The target was a bacterial PAS domain-containing protein.

Target sequence: MSDINEYIRAEELLRDEVAWRRMLVDQSRDGIVVLDEEGKVYEANIAFARMLGYSMEEMPFLYVWDWESQYSRTEILGMLESVDKSGDHFETRHRRKDGTDYEVEISTNGAEYGGKKLVFCVCRDVTERNQAHREREALIGELKRALAEIRALRGILPICSFCKKVRDDDGYWEQVDVYIQEHLQADVTHGVCPECMREHYPEIANGDEQD

Starting minibinder sequence: QNLFQKMVDFFNGLSEEEQKEFIRRFAQLMEEAEDFDDLEKALIKLFKEFGFDFEGLGEDEDEEDEEEEELFRMQLAQFIFFMPIVAAEEAAQQ

A model of the two together, with the target as the first chain:
């Protein structure tokens, strides 16, 4: 008898809007939204509403295409229809109420209970992480370029035996003057050696009377 | 099959009496938890007490698998949101 009363109390507590609101409001840094099969918001926590810039009172009137900015409505409806099969984990872009976008990592799963099909989405703002990764990759690229310039200054250049082009660190073969200008911070000037002068401009070369 | 689906399937496979006890214990965790991290840890313990096997499901807090750990925690959060819906449907049927 007491076990049944505790069970009923536990169900009432889980249904109690105060306890549910406390869990949604107080604890999760990730945005959580539950969608029905039409893409309409069934439930959302305050973190999700804050990420998008909507009030909690506005959330039940929204559909997923009001914030999803990377996929079309047709694509979204197809994803909702198929989510029960395997769930998904992916990155996308969400649009805030003010029209700005942010990058978001999403895990979705579908569950059917009581004849209702619902999609459970956990959303994490990854804008800062992704920007840091992009900045790090740019710095790595700059460092690689600087190291290639230092190696060229130290005098070991891979040169093709036939055409005399120089291979850069990315595996591309370049003419020596291009390589020097791109990698050694040196200004290149061009002239014609005496041998090539005689070959290509024999009238000038052969006109040497000083002998 | 991901962690969320395995947890839902496990719960649905429990006897009616075990489901009621699980729901009762879950409600207690929600009352006692100080934050969401605390609730997540308590939920993992509850599943283990009922016999759920987390082996190979990203339970580890290894920094080298940060993406897998994040997905694990996201799926725990999905289950935490699932349980109040289950409880509401059970109450409506009684």
């Amino acid at each position: 008898m007491s076990d049944i009363n505790e069970y009923i109390r536990a169900e009432e507590l889980l249904r109690d809007e105060v306890a549910w609101r406390r869990m949604l409001v107080d604890q999760s840094r990730d945005g959580i939204v539950v969608l029905d099969e039409e893409g309409k918001v069934y439930e959302a926590n305050i973190a999700f509403a804050r990420m998008l810039g909507y009030s909690m009172e506005e959330m039940p009137f929204l559909y997923v295409w009001d914030w999803e900015s990377q996929y079309s409505r047709t694509e979204i409806l197809g994803m909702l229809e198929s989510v029960d099969k395997s769930g998904d984990h992916f990155e996308t872009r969400h649009r805030r109420k003010d029209g700005t976008d942010y990058e978001v990592e999403i895990s979705t799963n579908g569950a059917e209970y009581g004849g209702k099909k619902l999609v459970f989405c956990v959303c994490r703002d990854v804008t800062e992480r992704n920007q840091a990764h992009r900045e790090r990759e740019a710095l790595i690229g700059e460092l690689k370029r600087a190291l290639a310039e230092i190696r060229a200054l130290r005098g070991i250049l891979p040169i093709c035996s036939f055409c005399k082009k120089v291979r850069d660190d990315d595996g591309y073969w370049e003419q020596v003057d291009v390589y020097i200008q791109e990698h050694l911070q040196a200004d290149v000037t061009h002239g014609v050696c005496p041998e090539c002068m005689r070959e290509h401009y024999p009238e000038i070369a052969n006109g040497d009377e000083q002998d | 099959q991901n962690l969320f689906q395995k947890m839902v399937d496990f719960f649905n496979g429990l006897s009616e009496e075990e489901q009621k006890e699980f729901i009762r214990r879950f409600a207690q965790l929600m009352e006692e938890a100080e934050d969401f991290d605390d609730l997540e840890k308590a939920l993992i313990k509850l599943f283990k007490e009922f016999g759920f096997d987390f082996e190979g499901l990203g339970e580890d807090e290894d920094e080298e698998d940060e993406e897998e750990e994040e997905l694990f925690r996201m799926q725990l959060a999905q289950f935490i949101f699932f349980m109040p819906i289950v409880a509401a449907e059970e109450a409506a049927q009684q």

All structures and binding effects described here came from computational prediction, not from experiment.

## Design 1

The binder substitutions p.Leu71Thr + p.Phe81Ile, both in its fourth helix, gave a poorer predicted binder than the starting template. Leu71 had packed against target His89, which the smaller threonine only grazed. Ile81 kept target Ile32 and Phe120 and reached Trp20, but lost Val34. Either loss of packing could have been responsible.

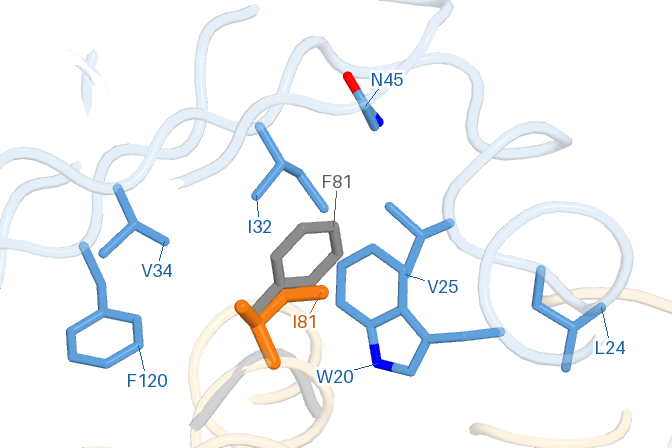
The p.Phe81Ile site near target Trp20, Ile32, Val34 and Phe120, with the old side chain gray, the new one orange and target residues blue. Here and below, any dashes link polar atoms that lie close in one sampled model; the text counts only contacts that most of the models share.

## Design 2

With p.Phe4Leu + p.Glu34Gln, the design ranked far lower and could not be placed reliably on the target. Phe4, in the first helix, had rested on target Asn109, Ala111 and Phe120, while loop residue Glu34 had no consistent contact. Losing the aromatic ring was the likelier cause, although it was not tested alone.

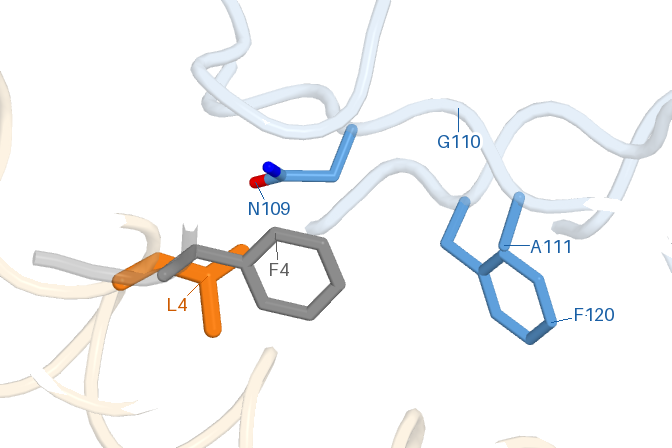
The p.Phe4Leu site beside target Asn109, Ala111 and Phe120.

## Design 3

Predicted binding was essentially unchanged by p.Asn2Ser, so the template stayed. Near the binder's N-terminus, serine preserved the hydrogen bond to target Asn109. A bond to the target's Ser86 backbone gave way to a backbone-to-backbone bond with Lys85, apparently an even trade.

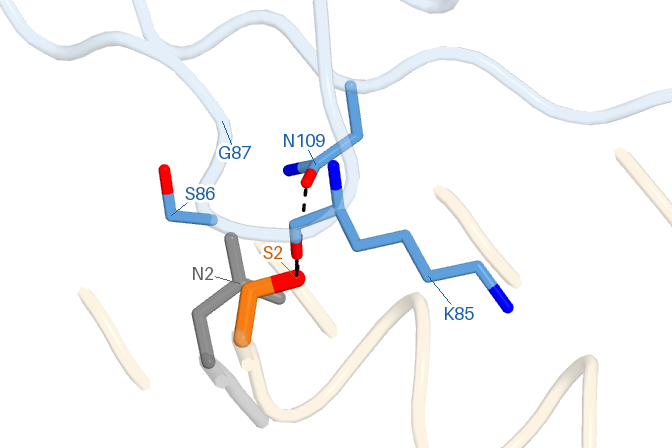
The p.Asn2Ser site with target Lys85, Ser86 and Asn109.

## Design 4

The design carrying p.Phe81Met was predicted to bind better and became the template. Methionine retained phenylalanine's contacts with target Ile32, Val34 and Phe120 and added Trp20, Glu43 and Ala44. Its flexible, unbranched chain probably followed this largely hydrophobic surface more closely than a rigid ring could.

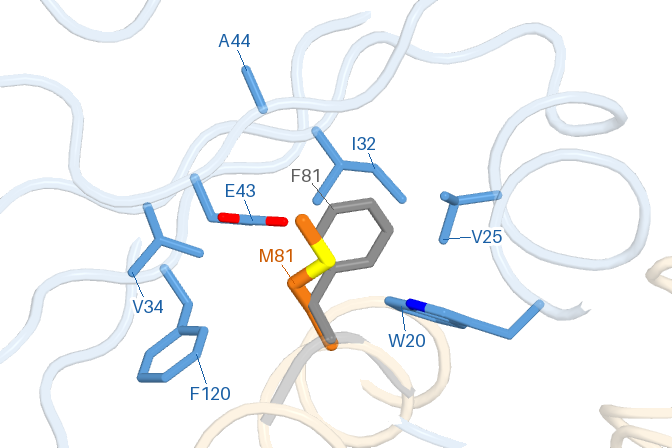
The p.Phe81Met site among target Trp20, Ile32, Val34, Glu43, Ala44 and Phe120.

## Design 5

The substitution p.Val86Phe was computed to be unfavorable. Like valine, this fourth-helix phenylalanine packed on target Tyr113, so the extra bulk found no new partner. Elsewhere, binder Met81 lost target Glu43, and binder Glu67 came close to the similarly charged target Glu105, suggesting a less comfortable fit.

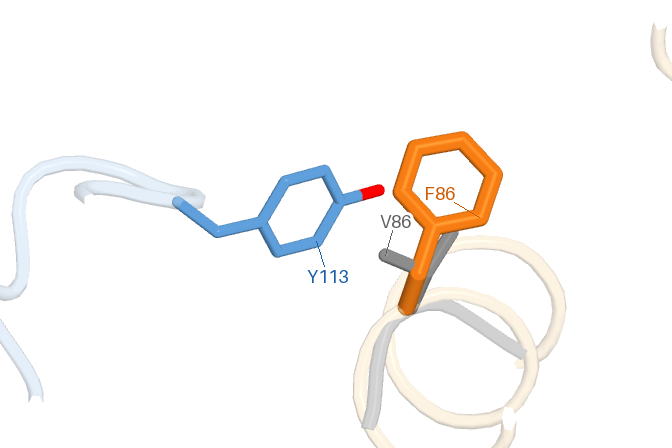
The p.Val86Phe site next to target Tyr113.

## Design 6

Combining p.Met30Glu + p.Ala91Leu produced a poorer predicted binder. In the second helix, Met30 had packed on target Trp20; glutamate instead lay against Arg21, Leu24 and Glu17, whose negative charge could repel it. Near the binder's C-terminus, Leu91 touched target Leu14 in place of alanine's Glu11 and Arg15. The two effects could not be separated.

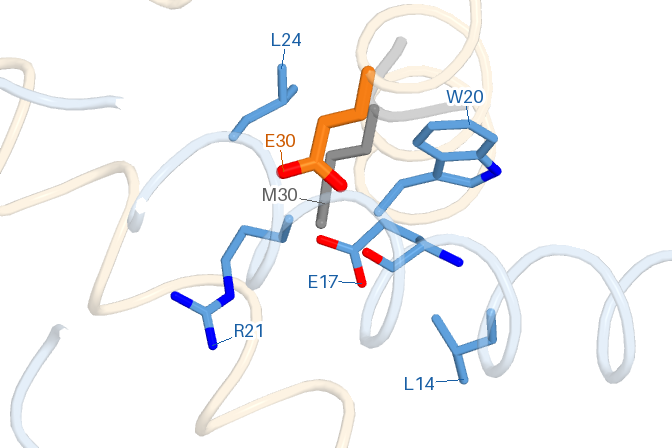
The p.Met30Glu site near target Glu17, Trp20, Arg21 and Leu24.

## Design 7

The p.Met74Phe design ranked lower than the template. From the fourth helix, the ring kept methionine's contacts with target Ser107 and Val122 but exchanged Ile106 for Arg124. Binder Met30 also lost target Trp20, and Met81 lost Glu43. A rigid side chain here may have disturbed packing farther away.

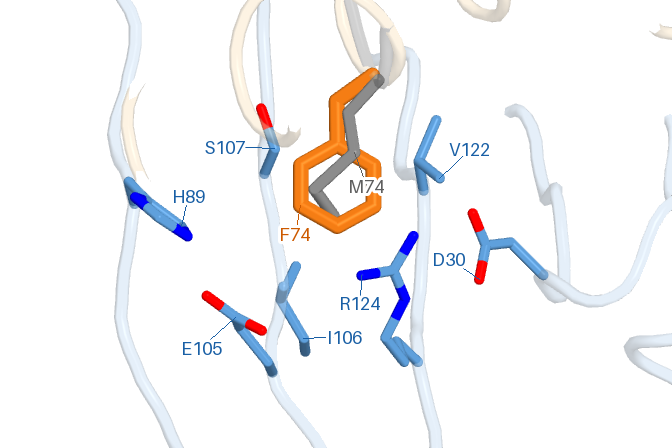
The p.Met74Phe site facing target Ile106, Ser107, Val122 and Arg124.

## Design 8

After p.Met83Gln, the design was predicted to bind much worse. Neither residue at this fourth-helix position consistently touched the target, so direct contacts did not explain the result. Binder Ala27 and Glu31 lost their packing on target Ala10, Leu13 and Leu14. Methionine may have supported the binder's own fold in a way that polar glutamine could not.

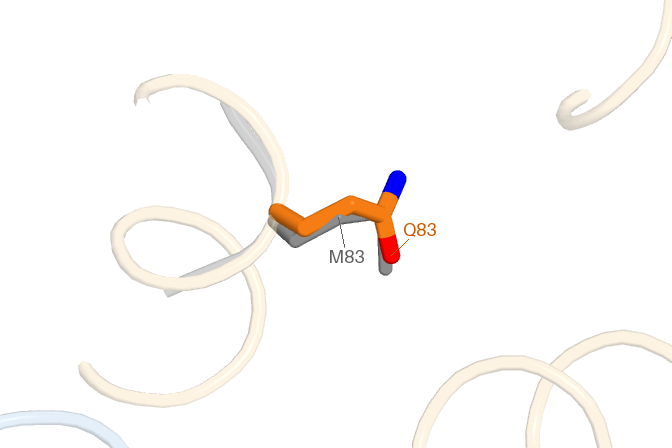
The p.Met83Gln site, with no target residue close enough to be drawn.

## Design 9

The pair p.Gln78Arg + p.Ala91Pro was computed to be strongly unfavorable, leaving no trustworthy binding arrangement. From the fourth helix, Gln78 had hydrogen-bonded to the target's Ser107 and Asn109 side chains and its Ser107 and Phe120 backbone. Arginine is longer, and its side chain cannot accept hydrogen bonds. Proline could also have distorted the helix end where Ala91 had met target Glu11 and Arg15.

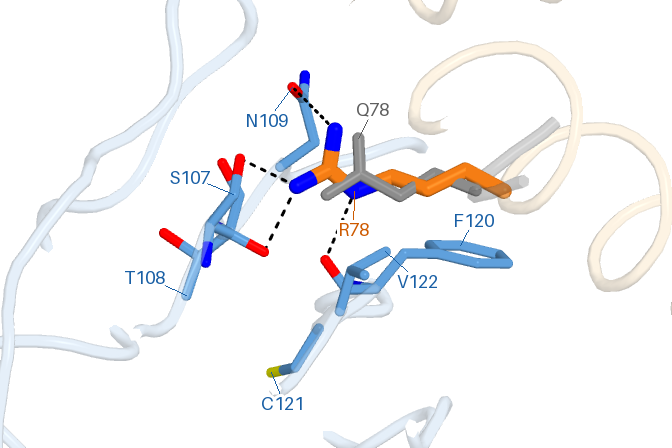
The p.Gln78Arg site with target Ser107, Asn109, Phe120 and Val122.

## Design 10

Introducing p.Leu39Trp made the design a poorer predicted binder. Leucine, in the third helix, had lacked a regular target partner, whereas tryptophan reached target Met23. However, binder Ala27, Leu71 and Met81 lost target Leu14, His89 and Glu43, respectively. Accommodating the large ring perhaps cost more than it gained.

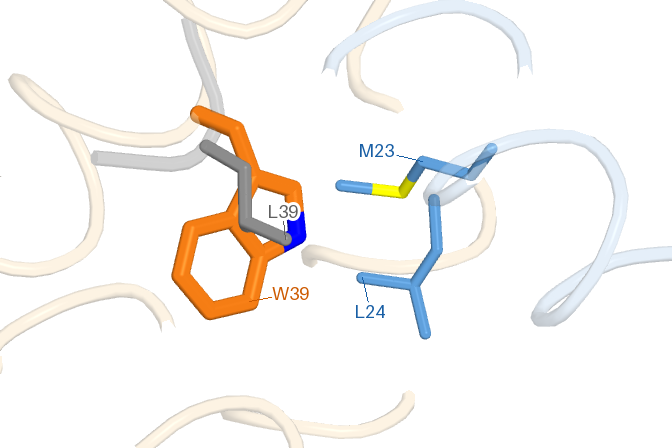
The p.Leu39Trp site near target Met23 and Leu24.

## Design 11

Together, p.Asn12Gln + p.Pro84Arg ranked higher, and both entered the template. In the first helix, Asn12 had only brushed target Glu112 and Tyr113; the longer glutamine hydrogen-bonded to the Glu112 backbone. Arg84 kept proline's packing on target Trp20 and added a salt bridge to Glu43. Removing proline may also have steadied the fourth helix, but neither substitution could be credited alone. The Ala27 and Glu31 contacts lost in design 8 disappeared here too, suggesting they were dispensable.

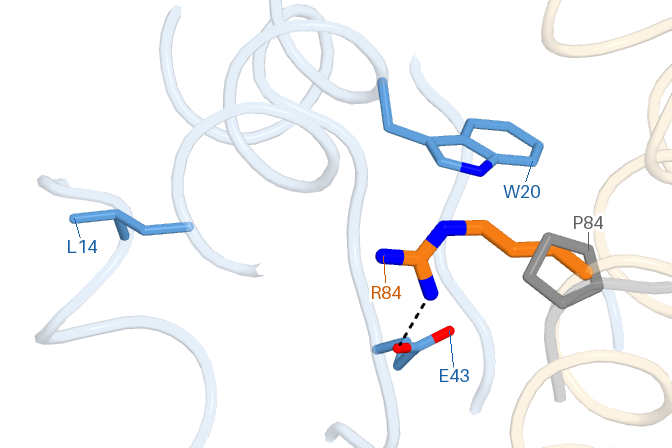
The p.Pro84Arg site beside target Trp20 and Glu43.

## Design 12

A better predicted binder resulted from p.Phe36Trp, which was carried forward. In the third helix, Phe36 had packed only on target Gln27. Tryptophan contacted target Trp20, Met23, Asp26, Arg29 and Ile32, with a backbone hydrogen bond to Asp26. Binder Ile80 and Met81 also gained packing on target Trp20. The broad indole ring apparently filled this site well enough to outweigh the lost bridge from binder Arg84 to target Glu43 and Ile85's lost contact with target Val34.

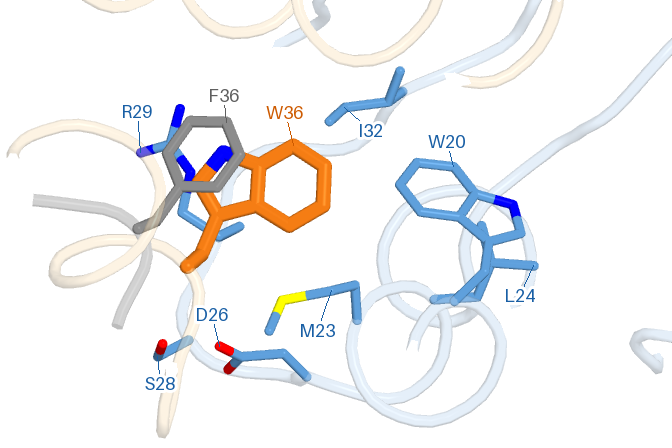
The p.Phe36Trp site among target Trp20, Met23, Asp26, Arg29 and Ile32.

## Design 13

With p.Phe82Leu, the design ranked about level with the template and was not adopted. Leucine preserved this fourth-helix position's packing on target Ala111 and Phe120, suggesting that an aromatic ring was unnecessary. Binder Val8 lost target Ala111, and Gln12 lost its bond to target Glu112, at little apparent cost.

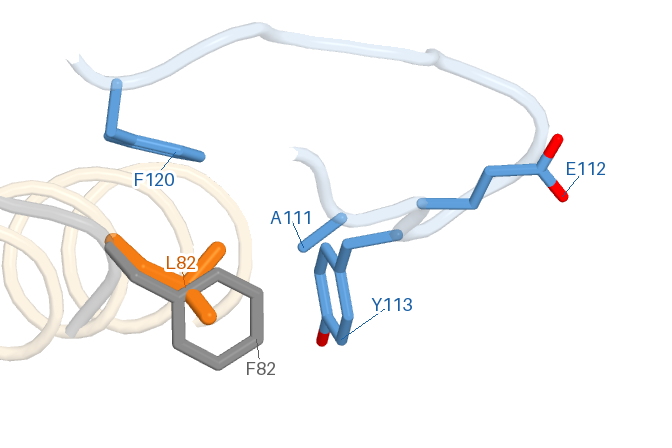
The p.Phe82Leu site against target Ala111 and Phe120.

## Design 14

The design bearing p.Asp37Trp + p.Gln78Ile was predicted to bind far worse. Position 37, in the third helix, had no lasting target contact before or after. Ile78 still packed on target Asn109 and Phe120 but lost Val122 and all of glutamine's hydrogen bonds. The binder shifted, and its Trp36 lost target Ile32 and the bond to Asp26. As in design 9, replacing Gln78 was the probable cause, though a second substitution again prevented certainty.

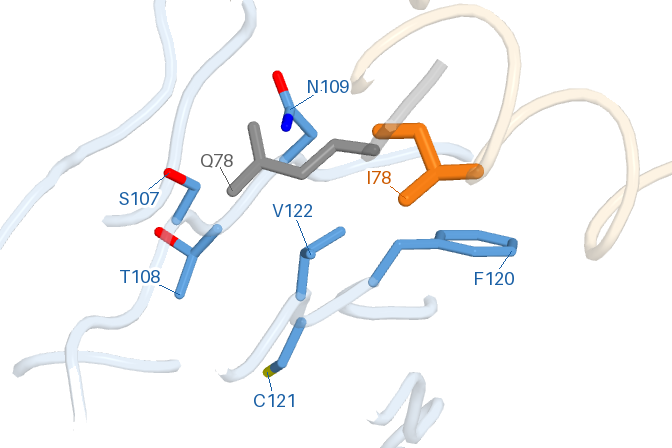
The p.Gln78Ile site with target Ser107, Asn109, Phe120 and Val122.

## Design 15

The substitution p.Arg73Gln was computed to be roughly neutral, and the template was retained. Arg73, in the fourth helix, had sat near the positive charge of target Arg29, with which glutamine made only marginal contact. Removing the like-charge pairing brought no clear benefit, perhaps because the repulsion had been weak.

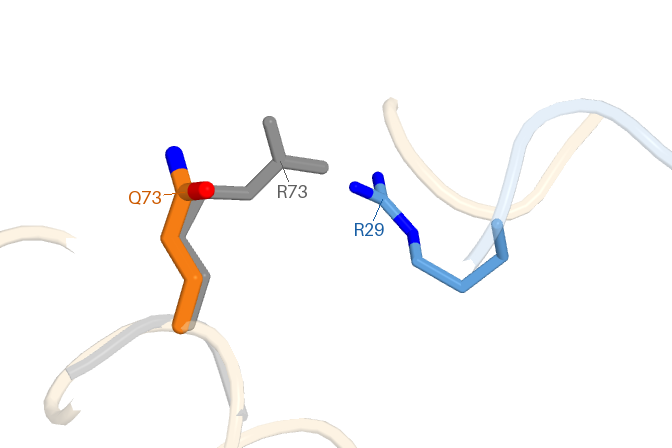
The p.Arg73Gln site opposite target Arg29.

## Design 16

The p.Ala33Glu design ranked lower. Ala33, in the loop before the third helix, had formed a backbone hydrogen bond with target Arg22, whereas glutamate held no stable contact. The binder moved, with Trp36 losing target Ile32 and Leu71 losing His89. The larger, charged residue may have changed how the loop sat.

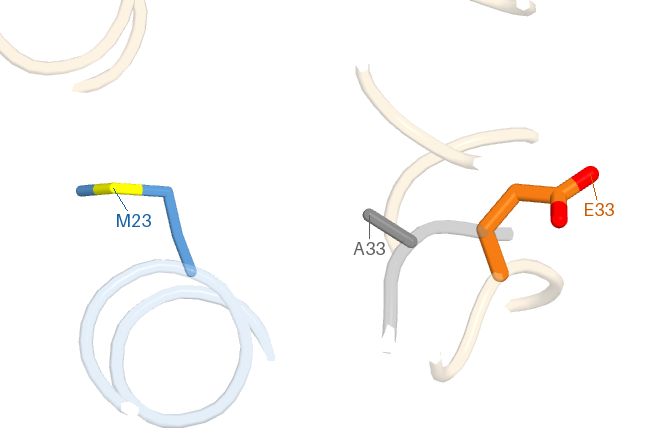
The p.Ala33Glu site near target Met23.

## The final design

Design 12 was the best overall, carrying p.Asn12Gln + p.Phe36Trp + p.Phe81Met + p.Pro84Arg. It ranked far higher than the starting binder, and its interface was predicted with confidence.

Final sequence: QNLFQKMVDFFQGLSEEEQKEFIRRFAQLMEEAEDWDDLEKALIKLFKEFGFDFEGLGEDEDEEDEEEEELFRMQLAQFIMFMRIVAAEEAAQQ

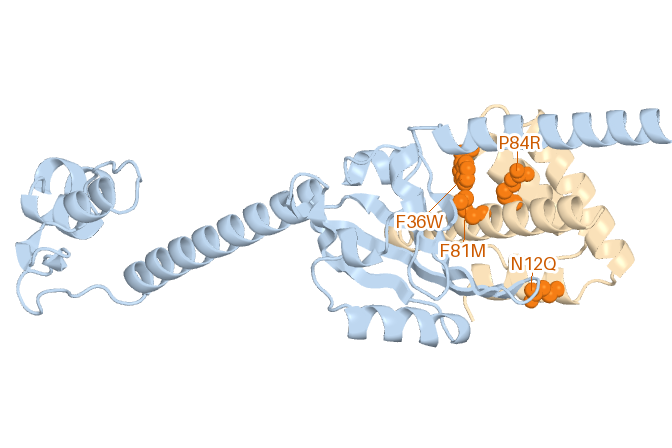
The final complex, with the target pale blue, the binder pale orange and side chains that differ from the start as orange spheres.

## What the predictions favored

The predictions favored a binder covering both the target's strands around Phe120 and its neighboring Trp20 and Met23. On the strands, binder Gln78 supplied a network of hydrogen bonds, surrounded by hydrophobic packing from Phe4, Met74, Met81, Phe82 and Ile85. Flexible methionine was preferred to phenylalanine at 74 and 81, while leucine sufficed at 82. At the Trp20 and Met23 site, a large tryptophan was favored at binder position 36, with Met30 and Ile80 also packing on Trp20.

Polar contacts lined the edges: binder Glu70 paired with target Arg124, Glu89 with Lys116 and Glu40 with Arg29. Gln12 and Arg84 were favored as a pair, with Arg84 finally bridging to target Glu17. Binder positions 2 and 73 tolerated other polar residues.

The predictions argued against aromatic bulk at binder positions 39 and 86, glutamate at 33, and glutamine in place of Met83, even though that residue made no steady target contact. Replacing Phe4 or Gln78, shrinking Leu71 and placing an acid at 30 also looked risky, although each was tested only alongside another substitution.